Scientist: The target is a "sensor of blue light using FAD" from Flavobacteriaceae. Its site sets an exposed strand edge beside a greasy helix, with charges around the rim. How can a minibinder satisfy backbone hydrogen bonds, nonpolar packing and charge all at once?

The target sequence: MIYELTYESVAKKGLLAADVHAILETSRARNVERGITGCLVYYNRRFIQILEGNQQTLQECYQKIQKDSRHRQVRIIAENAVEKRTFSEWGMAYFPIDENNVNHSELEQFRRNLKLLADFSKPESLSSILFWVKVKALLAEPPGLFL

The starting binder: MKKYTLRVKVPPKSLKTLEEMLDIADDLRDEHPDIDAYLQSGDDGSILLVVTADDDNEVLEDLAEKFKDLGYDHITVYLPDGEVEVIPLKKKKQ

In silico complex, binder last:
């Protein structure tokens, strides 16, 4: 039985783009080792992530995520069991916004690519549907780090 | 610290219903800083809104008001002891 869990959180104030890159690379390596698949979105200083894998493994992973000082307001959105994975591997999509140097063309490309990824996912489970609901809601907000 | 957990059954009908349940969960967490609120799948494909709090009286009243504002006639609540309670939401008209 495969378990899915979707959560959201807010990056701590002052988190740099390099810090986000390091978090994502470390998370990818750990998730591959533990058989965790899913998707992490970072946009506008918010994280939205779906995790899939063994239930106990995900619970242990989520407890560590809750204690990570690099974000706050960690909130589970949904959880459920599924017969098969929605994601074949663990992937990430992120656009770390530098408040003083926003490239609007790159931002538009990121938003388009993420919408395409959502369209191709074809989510059928509760956690995967709500993951993309939250992602789409996040993308519809005006760029602003403290909304 | 003993948490009180309520499971509210919500029939899954549309993406709009899921968005409404997310809004309820968000509102509860904003209004009650010590609450967890999130969604689970039920055995029959229904949605369960799971709410954990230190005190169930204020939370249940708030839940009932939010569902009533969405036009629901009742909510089905699964209590921690395994009992099921159906709570009517319509105001009586005189």
């Amino acid at each position: 039985m495969i378990y899915e869990l979707t959560y959201e959180s807010v990056a701590k104030k002052g988190l740099l783009a390099a810090d986000v890159h390091a978090i994502l690379e470390t998370s990818r390596a750990r998730n591959v080792e533990r058989g965790i698949t899913g998707c992490l979105v970072y946009y506008n200083r918010r994280f939205i992530q779906i995790l899939e894998g063994n239930q106990q493994t995900l619970q242990e992973c989520y407890q560590k995520i809750q204690k990570d000082s690099r974000h706050r307001q960690v909130r589970i959105i949904a959880e459920n069991a599924v017969e098969k994975r929605t994601f074949s591997e663990w992937g990430m999509a992120y656009f770390p916004i530098d408040e003083n140097n926003v490239n609007h063309s790159e931002l538009e490309q990121f938003r388009r690519n993420l919408k395409l990824l959502a369209d191709f996912s074809k989510p059928e489970s509760l956690s995967s549907i709500l993951f993309w609901v939250k992602v789409k809601a996040l993308l519809a907000e005006p760029p602003g780090l403290f909304l | 610290m003993k948490k009180y957990t309520l499971r509210v059954k919500v029939p899954p009908k549309s993406l709009k219903t899921l968005e409404e349940m997310l809004d309820i969960a968000d509102d509860l967490r904003d209004e009650h800083p010590d609450i967890d609120a999130y969604l689970q799948s039920g055995d029959d494909g229904s949605i369960l809104l799971v709410v954990t709090a230190d005190d169930d009286n204020e939370v249940l009243e708030d839940l009932a008001e939010k569902f009533k504002d969405l036009g629901y006639d009742h909510i089905t609540v699964y209590l921690p002891d395994g009992e099921v309670e159906v709570i009517p939401l319509k105001k009586k008209k005189q």

Colleague: Every structure here is a model, and every binding outcome is predicted from those models rather than measured. Initially, the binder's second strand pairs through Leu39 with target Ile77 and Glu79. Its first helix lies against target Leu126, Ile129, Leu130 and Val133, while binder Asp26 and Arg29 form salt bridges with target Lys134 and Glu8, respectively.

Scientist: What does Leu39Met/Ser41Met do to the binder?

Colleague: Predicted affinity is lower, so the starting design stays. Both changes lie in the pairing strand. Met39 keeps the backbone bonds and the packing against target Leu126 and Leu130, and Met41 only grazes the target, as serine does. The contacts leave the loss unexplained.

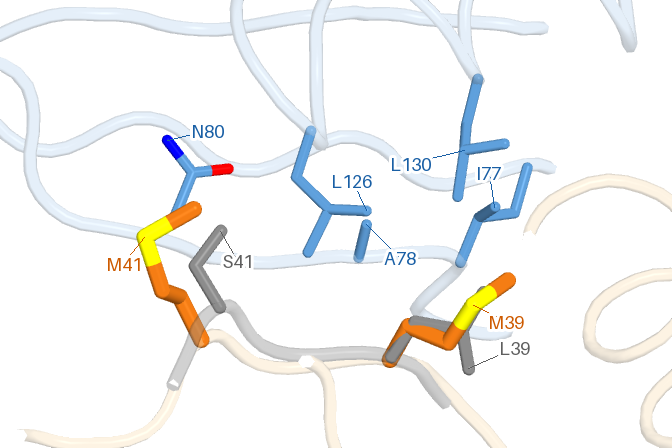
Leu39Met/Ser41Met near target Ile77, Leu126 and Leu130, with old side chains gray, new ones orange and target residues blue. Only one of the repeated predictions is pictured each time, with dashes for its possible hydrogen bonds; the text counts only contacts that most of the models share.

Scientist: And Leu18Tyr/Asp56Glu?

Colleague: The predicted effect is positive, making this the best design so far. On the first helix, Tyr18 meets the same target residues as leucine: Leu126, Ile129 and Leu130. Its broad ring may cover them better. Position 56, on the second helix, has no lasting contact either way, but the two changes aren't separated.

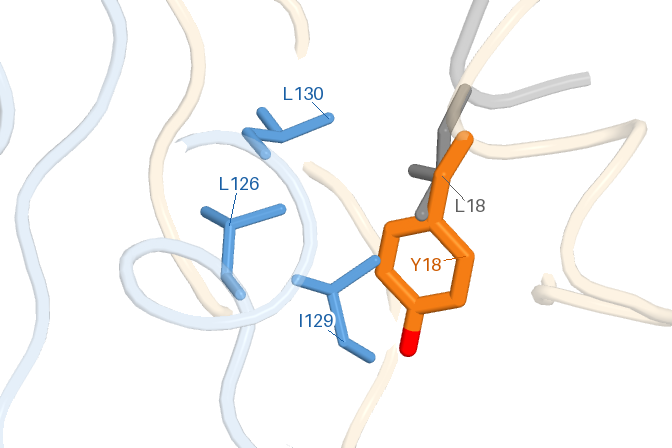
Leu18Tyr beside target Leu126, Ile129 and Leu130.

Scientist: Building on that, what about Asp30Trp/Leu39Lys/Ile47Ala?

Colleague: It is expected to be a much weaker binder, with no reliable bound arrangement. Before the changes, Asp30 in the first helix and Ile47 in the third strand only brush the target. Lys39 is my suspect, since it would put a charge against nonpolar target Leu126 and Leu130.

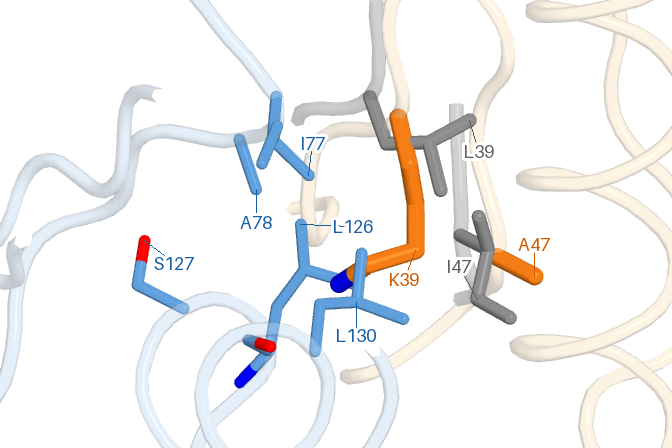
Leu39Lys/Ile47Ala laid onto the earlier design's pose, near target Ile77, Leu126 and Leu130.

Scientist: How does Glu19Tyr/Leu22Tyr fare, on the first helix?

Colleague: It is a far poorer predicted binder. Tyr19 still rests on target Val133. Tyr22 keeps target Lys134 but trades Leu130 for Ile77, so the larger, more polar side chain may fit badly where leucine sits.

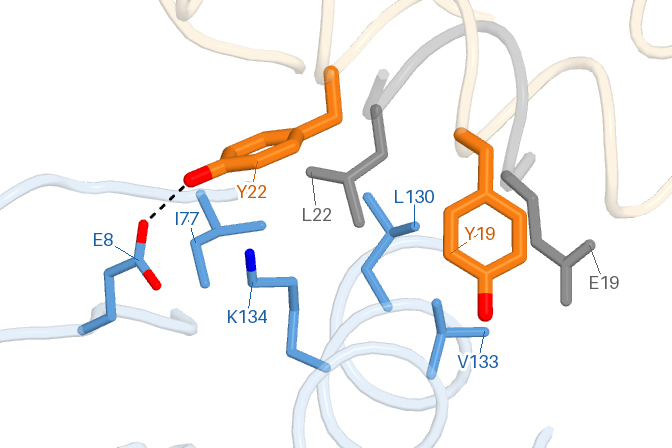
Glu19Tyr/Leu22Tyr with target Ile77, Leu130, Val133 and Lys134.

Scientist: What about Leu39Met/Ile47Thr?

Colleague: The predicted effect is negative. Met39 preserves leucine's contacts, Thr47 settles against target Leu126, and binder Arg29 gains a hydrogen bond to the backbone of target Ile76. Those contacts don't account for the decline, though methionine's flexibility could carry a cost.

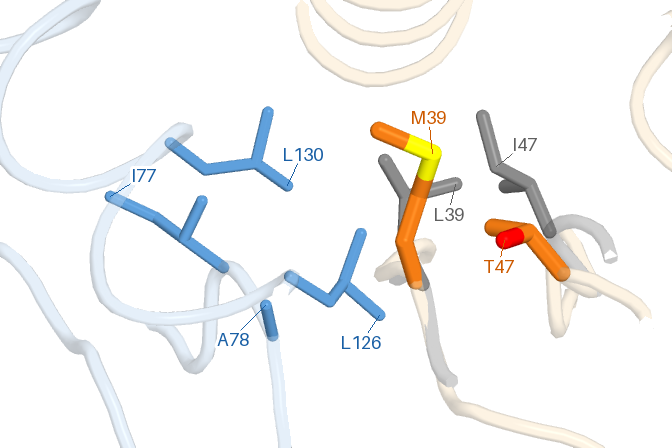
Leu39Met/Ile47Thr near target Ile77, Leu126 and Leu130.

Scientist: And Glu19Leu/Arg29Glu/Tyr38Trp?

Colleague: Predicted affinity is lower. Leu19 stays on target Val133. Glu29 turns a repulsion with target Arg75 into a salt bridge, and Trp38, in the pairing strand, adds a hydrogen bond to target Glu79. However, binder Tyr18 loses target Leu130, and that packing may matter more than the polar gains.

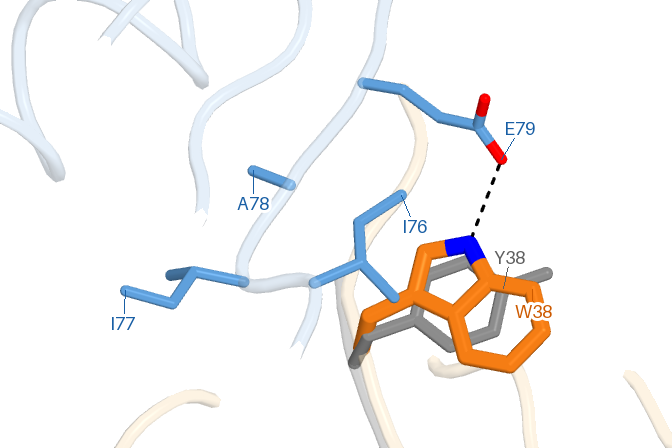
Tyr38Trp beside target Ile76, Ile77 and Glu79.

Scientist: What happens with Leu15Phe/Asp30Glu/Ser41Asp?

Colleague: Together they are predicted to be harmful. Two glancing contacts become closer: Phe15, on the first helix, meets target Ile129, and Asp41 meets target Asn80 and Leu126. Glu30 loses its slight touch on target Arg75. Binder Tyr18 again leaves target Leu130, and a carboxylate beside a leucine may also be costly.

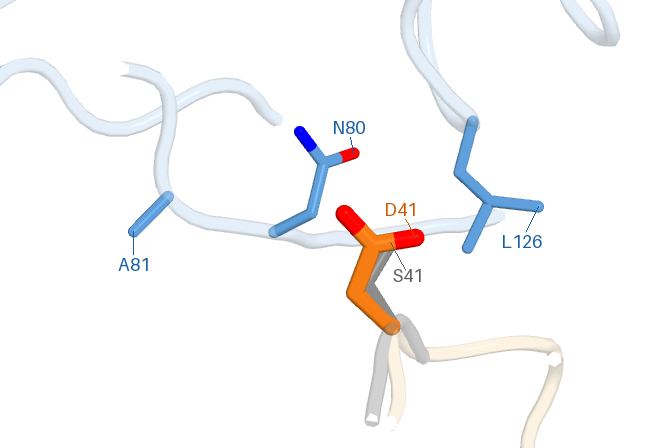
Ser41Asp near target Asn80, Ala81 and Leu126.

Scientist: How about Glu19Asp/Leu22Ile/Asp26Tyr, all on the first helix?

Colleague: Predicted affinity is far lower, and no dependable complex emerges. Tyr26 cannot keep aspartate's salt bridge to target Lys134. Asp19 and Ile22 could also disturb packing on target Val133 and Leu130, and both favor helices less than the residues they replace.

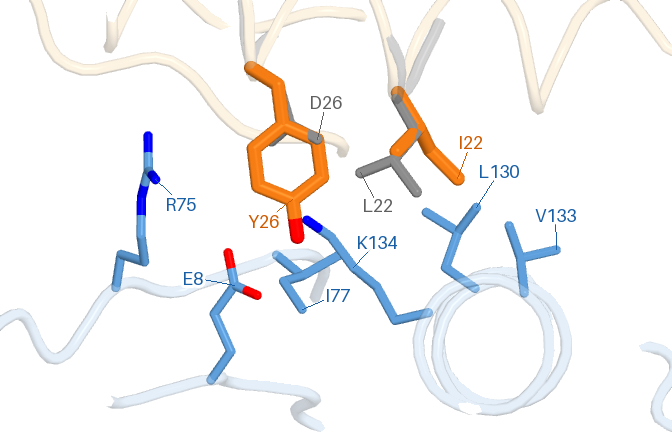
Leu22Ile/Asp26Tyr laid onto the earlier design's pose, near target Glu8, Leu130 and Lys134.

Scientist: And Leu22Trp/Tyr38Asn/Ser41Tyr?

Colleague: The predicted effect is strongly negative, and the binder's placement is uncertain. Trp22 and Tyr41 may crowd the target's helix, while Asn38 gives up the ring lying across target Ile76, Ile77 and Glu79. Any of these could be responsible.

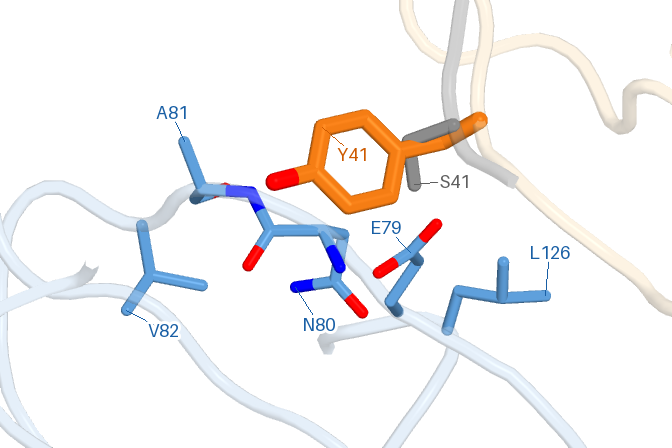
Ser41Tyr laid onto the earlier design's pose, near target Glu79, Asn80 and Leu126.

Scientist: What does Glu19Asp/Ala37Lys give?

Colleague: A much poorer predicted binder, again without a trustworthy pose. Asp19 shortens the side chain resting on target Val133. Lys37 replaces a small residue in the pairing strand that just skims target Ile76. Such modest contacts don't explain so large a loss.

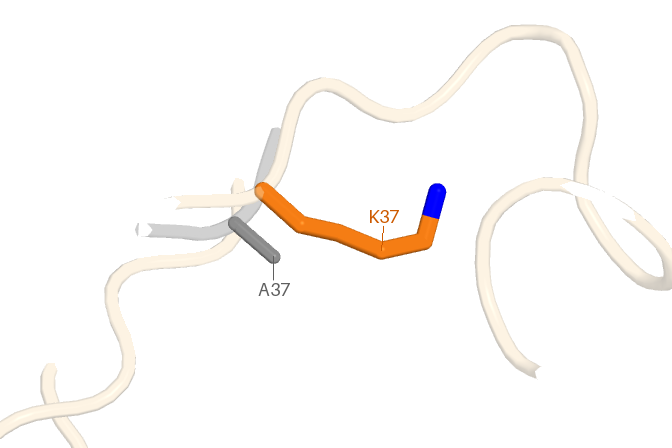
Ala37Lys, with no target residue close enough to be drawn.

Scientist: What about Leu15Glu/Ala25Gln/Tyr38Arg?

Colleague: This mutant is expected to be a stronger binder and becomes the best design so far. Gln25 reaches from the first helix to hydrogen-bond with the backbone of target Ile77, which alanine's side chain cannot do. Arg38 keeps tyrosine's packing on target Ile76 and forms a salt bridge with target Glu79. Glu15 has no lasting contact.

Elsewhere, binder Arg29 bonds to the backbone of target Ile76, Leu39 shifts from target Leu126 to Ala78, and Glu19 eases off target Val133. The new polar links plausibly explain the gain, but no single change can take the credit.

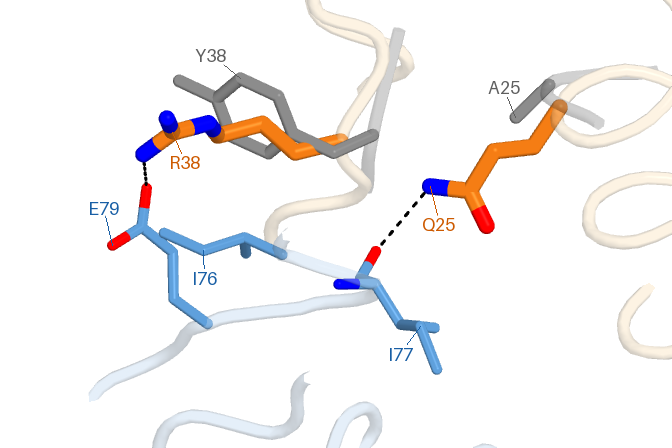
Ala25Gln/Tyr38Arg with target Ile76, Ile77 and Glu79.

Scientist: From that design, how does Arg29Glu/Leu39Met/Ile47Leu do?

Colleague: It is a poorer predicted binder. Glu29 pairs with target Arg75, but loses arginine's backbone bond to target Ile76 and now repels target Glu8 instead of pairing with it. That may outweigh Met39 adding target Leu126, which Leu47 also touches, as isoleucine does.

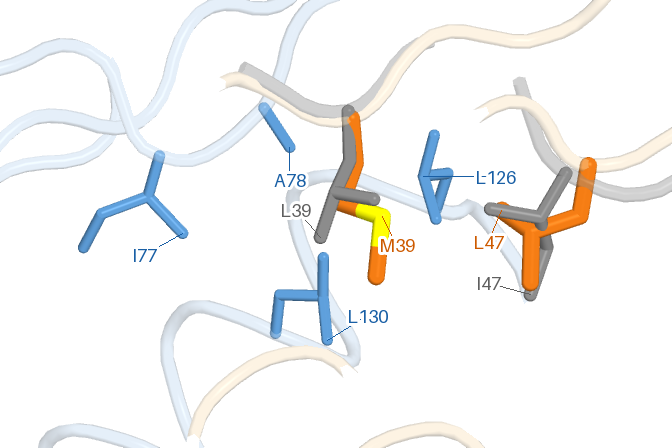
Leu39Met/Ile47Leu near target Ala78, Leu126 and Leu130.

Scientist: And Leu39Arg/Ser41Trp?

Colleague: Predicted affinity is much lower, with no convincing bound position. Arg39 would bring charge against target Ala78 and Leu130, echoing Lys39. Trp41 may also be too bulky where serine skims target Asn80 and Leu126.

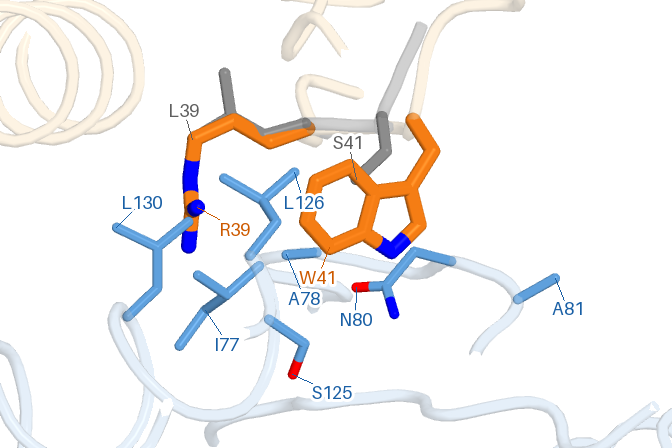
Leu39Arg/Ser41Trp laid onto the earlier design's pose, near target Ala78, Asn80, Leu126 and Leu130.

Scientist: What of Glu19Asp/Pro33Lys/Ile47Tyr?

Colleague: The combination is predicted to be very harmful, and the complex is poorly defined. Tyr47 may crowd target Leu126, where isoleucine fits. Pro33 lies in a loop without a steady target contact, but could shape the fold. Every mutant carrying Asp19 has fared badly, though always alongside other changes.

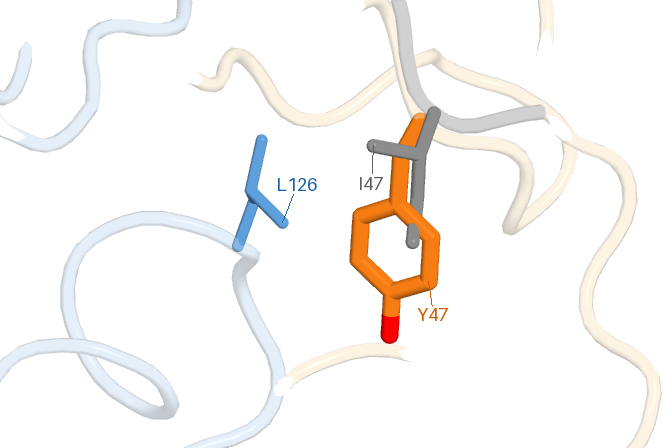
Ile47Tyr laid onto the earlier design's pose, beside target Leu126.

Scientist: How about Leu39Phe/Ile47Ala/Tyr78Arg?

Colleague: Predicted affinity is higher, so this is now the best design so far. Phe39 keeps the strand pairing and the packing on target Ala78 and Leu130. Ala47 still touches target Leu126, and binder Met21 joins in on target Leu130. Binder Arg78, in the fourth strand, stays off the target like the tyrosine it replaces. Perhaps alanine makes room for the ring to fill the interface better. Its presence here also suggests it wasn't the main trouble in the Lys39 mutant.

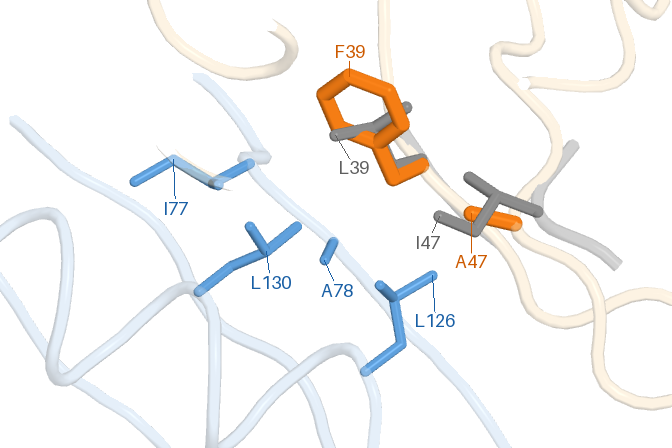
Leu39Phe/Ile47Ala with target Ile77, Ala78, Leu126 and Leu130.

Scientist: On that background, what does Glu19Leu/Phe39Arg/Gln40Lys do?

Colleague: It is expected to be a far weaker binder, with no reliable pose. Arg39 again puts charge in a nonpolar spot. Lys40 replaces a strand glutamine that hydrogen-bonds to target Glu79, and its opposite charge doesn't rescue the mutant. Leu19 alters only a faint contact with target Val133.

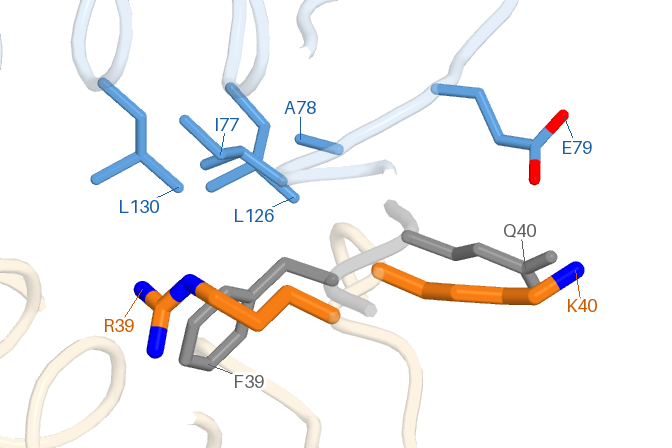
Phe39Arg/Gln40Lys laid onto the earlier design's pose, near target Ala78, Glu79 and Leu130.

Scientist: And Asp44Lys/Ser46Ala?

Colleague: The pair is predicted to be harmless but no real help, so it isn't kept. Position 44 sits in a loop and 46 in the third strand. Neither engages the target before or after, which probably explains why even a charge reversal is tolerated.

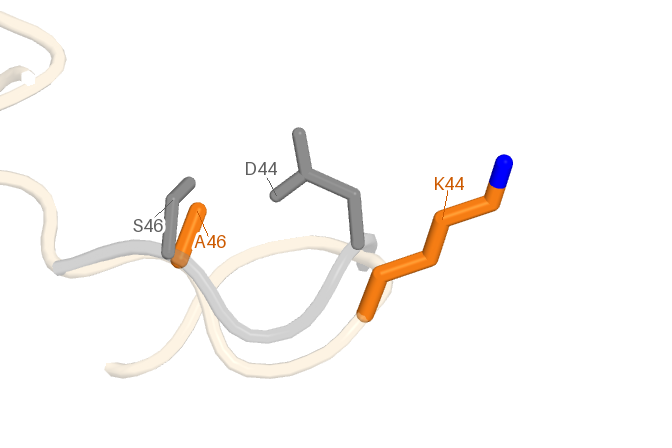
Asp44Lys/Ser46Ala, with no target residue close enough to be drawn.

Scientist: What about Leu22Phe/Arg29Gln/Phe39Ser?

Colleague: The predicted effect is strongly negative. Phe22 adds target Ile77 to leucine's contacts, but Gln29 loses the salt bridge to target Glu8 and the backbone bond to target Ile76. Ser39 keeps the strand pairing yet trades target Leu130 for Leu126. Binder Tyr18 and Met21 also leave target Leu130, and Ala47 leaves target Leu126. Strand pairing alone seems unable to make up for these losses.

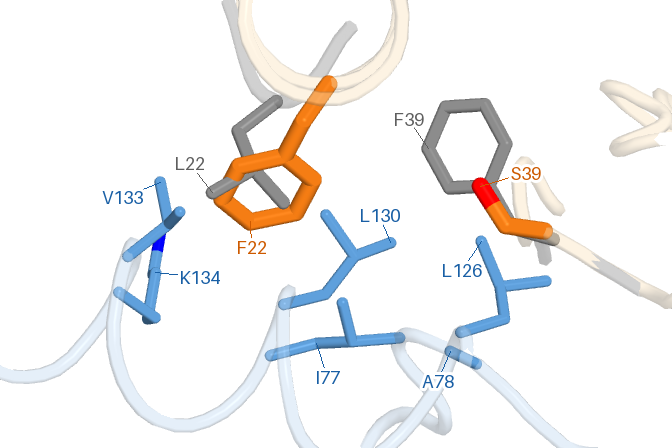
Leu22Phe/Phe39Ser near target Ile77, Leu126, Leu130 and Val133.

Scientist: Which design comes out best overall?

Colleague: The one carrying Leu15Glu/Leu18Tyr/Ala25Gln/Tyr38Arg/Leu39Phe/Ile47Ala/Asp56Glu/Tyr78Arg. It is a far better predicted binder than the starting design, and its interface is modelled with confidence.

Its sequence: MKKYTLRVKVPPKSEKTYEEMLDIQDDLRDEHPDIDARFQSGDDGSALLVVTADDENEVLEDLAEKFKDLGYDHITVRLPDGEVEVIPLKKKKQ

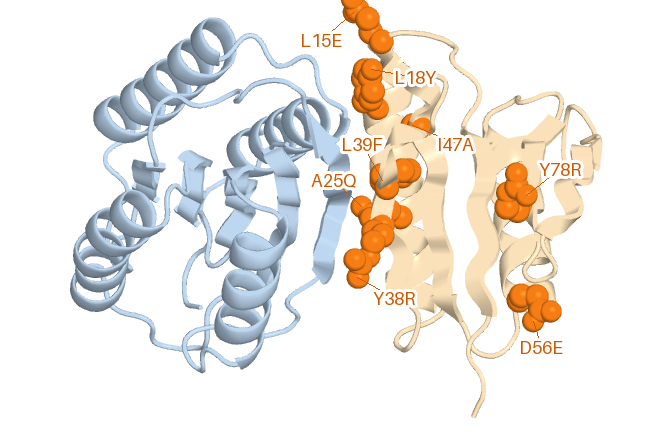
The whole final complex, with the target pale blue, the binder pale orange and side chains that differ from the start as orange spheres.

Scientist: So what does this target want from a binder?

Colleague: The predictions favor a nonpolar cluster around target Leu130, built from binder Tyr18, Met21, Leu22 and Phe39, with small Ala47 beside target Leu126. Position 39 does double duty, pairing its backbone with target Ile77 and Glu79 while burying a hydrophobic side chain.

Around that cluster, they favor polar side chains with specific partners. Binder Gln25 and Arg29 bond to the target's backbone at Ile77 and Ile76, and Arg38 and Gln40 engage target Glu79. Binder Arg29 pairs with target Glu8, and Asp26 with target Lys134.

They disfavor charge, serine or methionine at binder position 39, aromatic rings at 22, bulk at 41, aspartate at 19 and replacing Arg29. Each of those warnings comes from combined changes, so it is an inference. Extra contacts elsewhere don't appear to compensate for loosening the packing on target Leu130.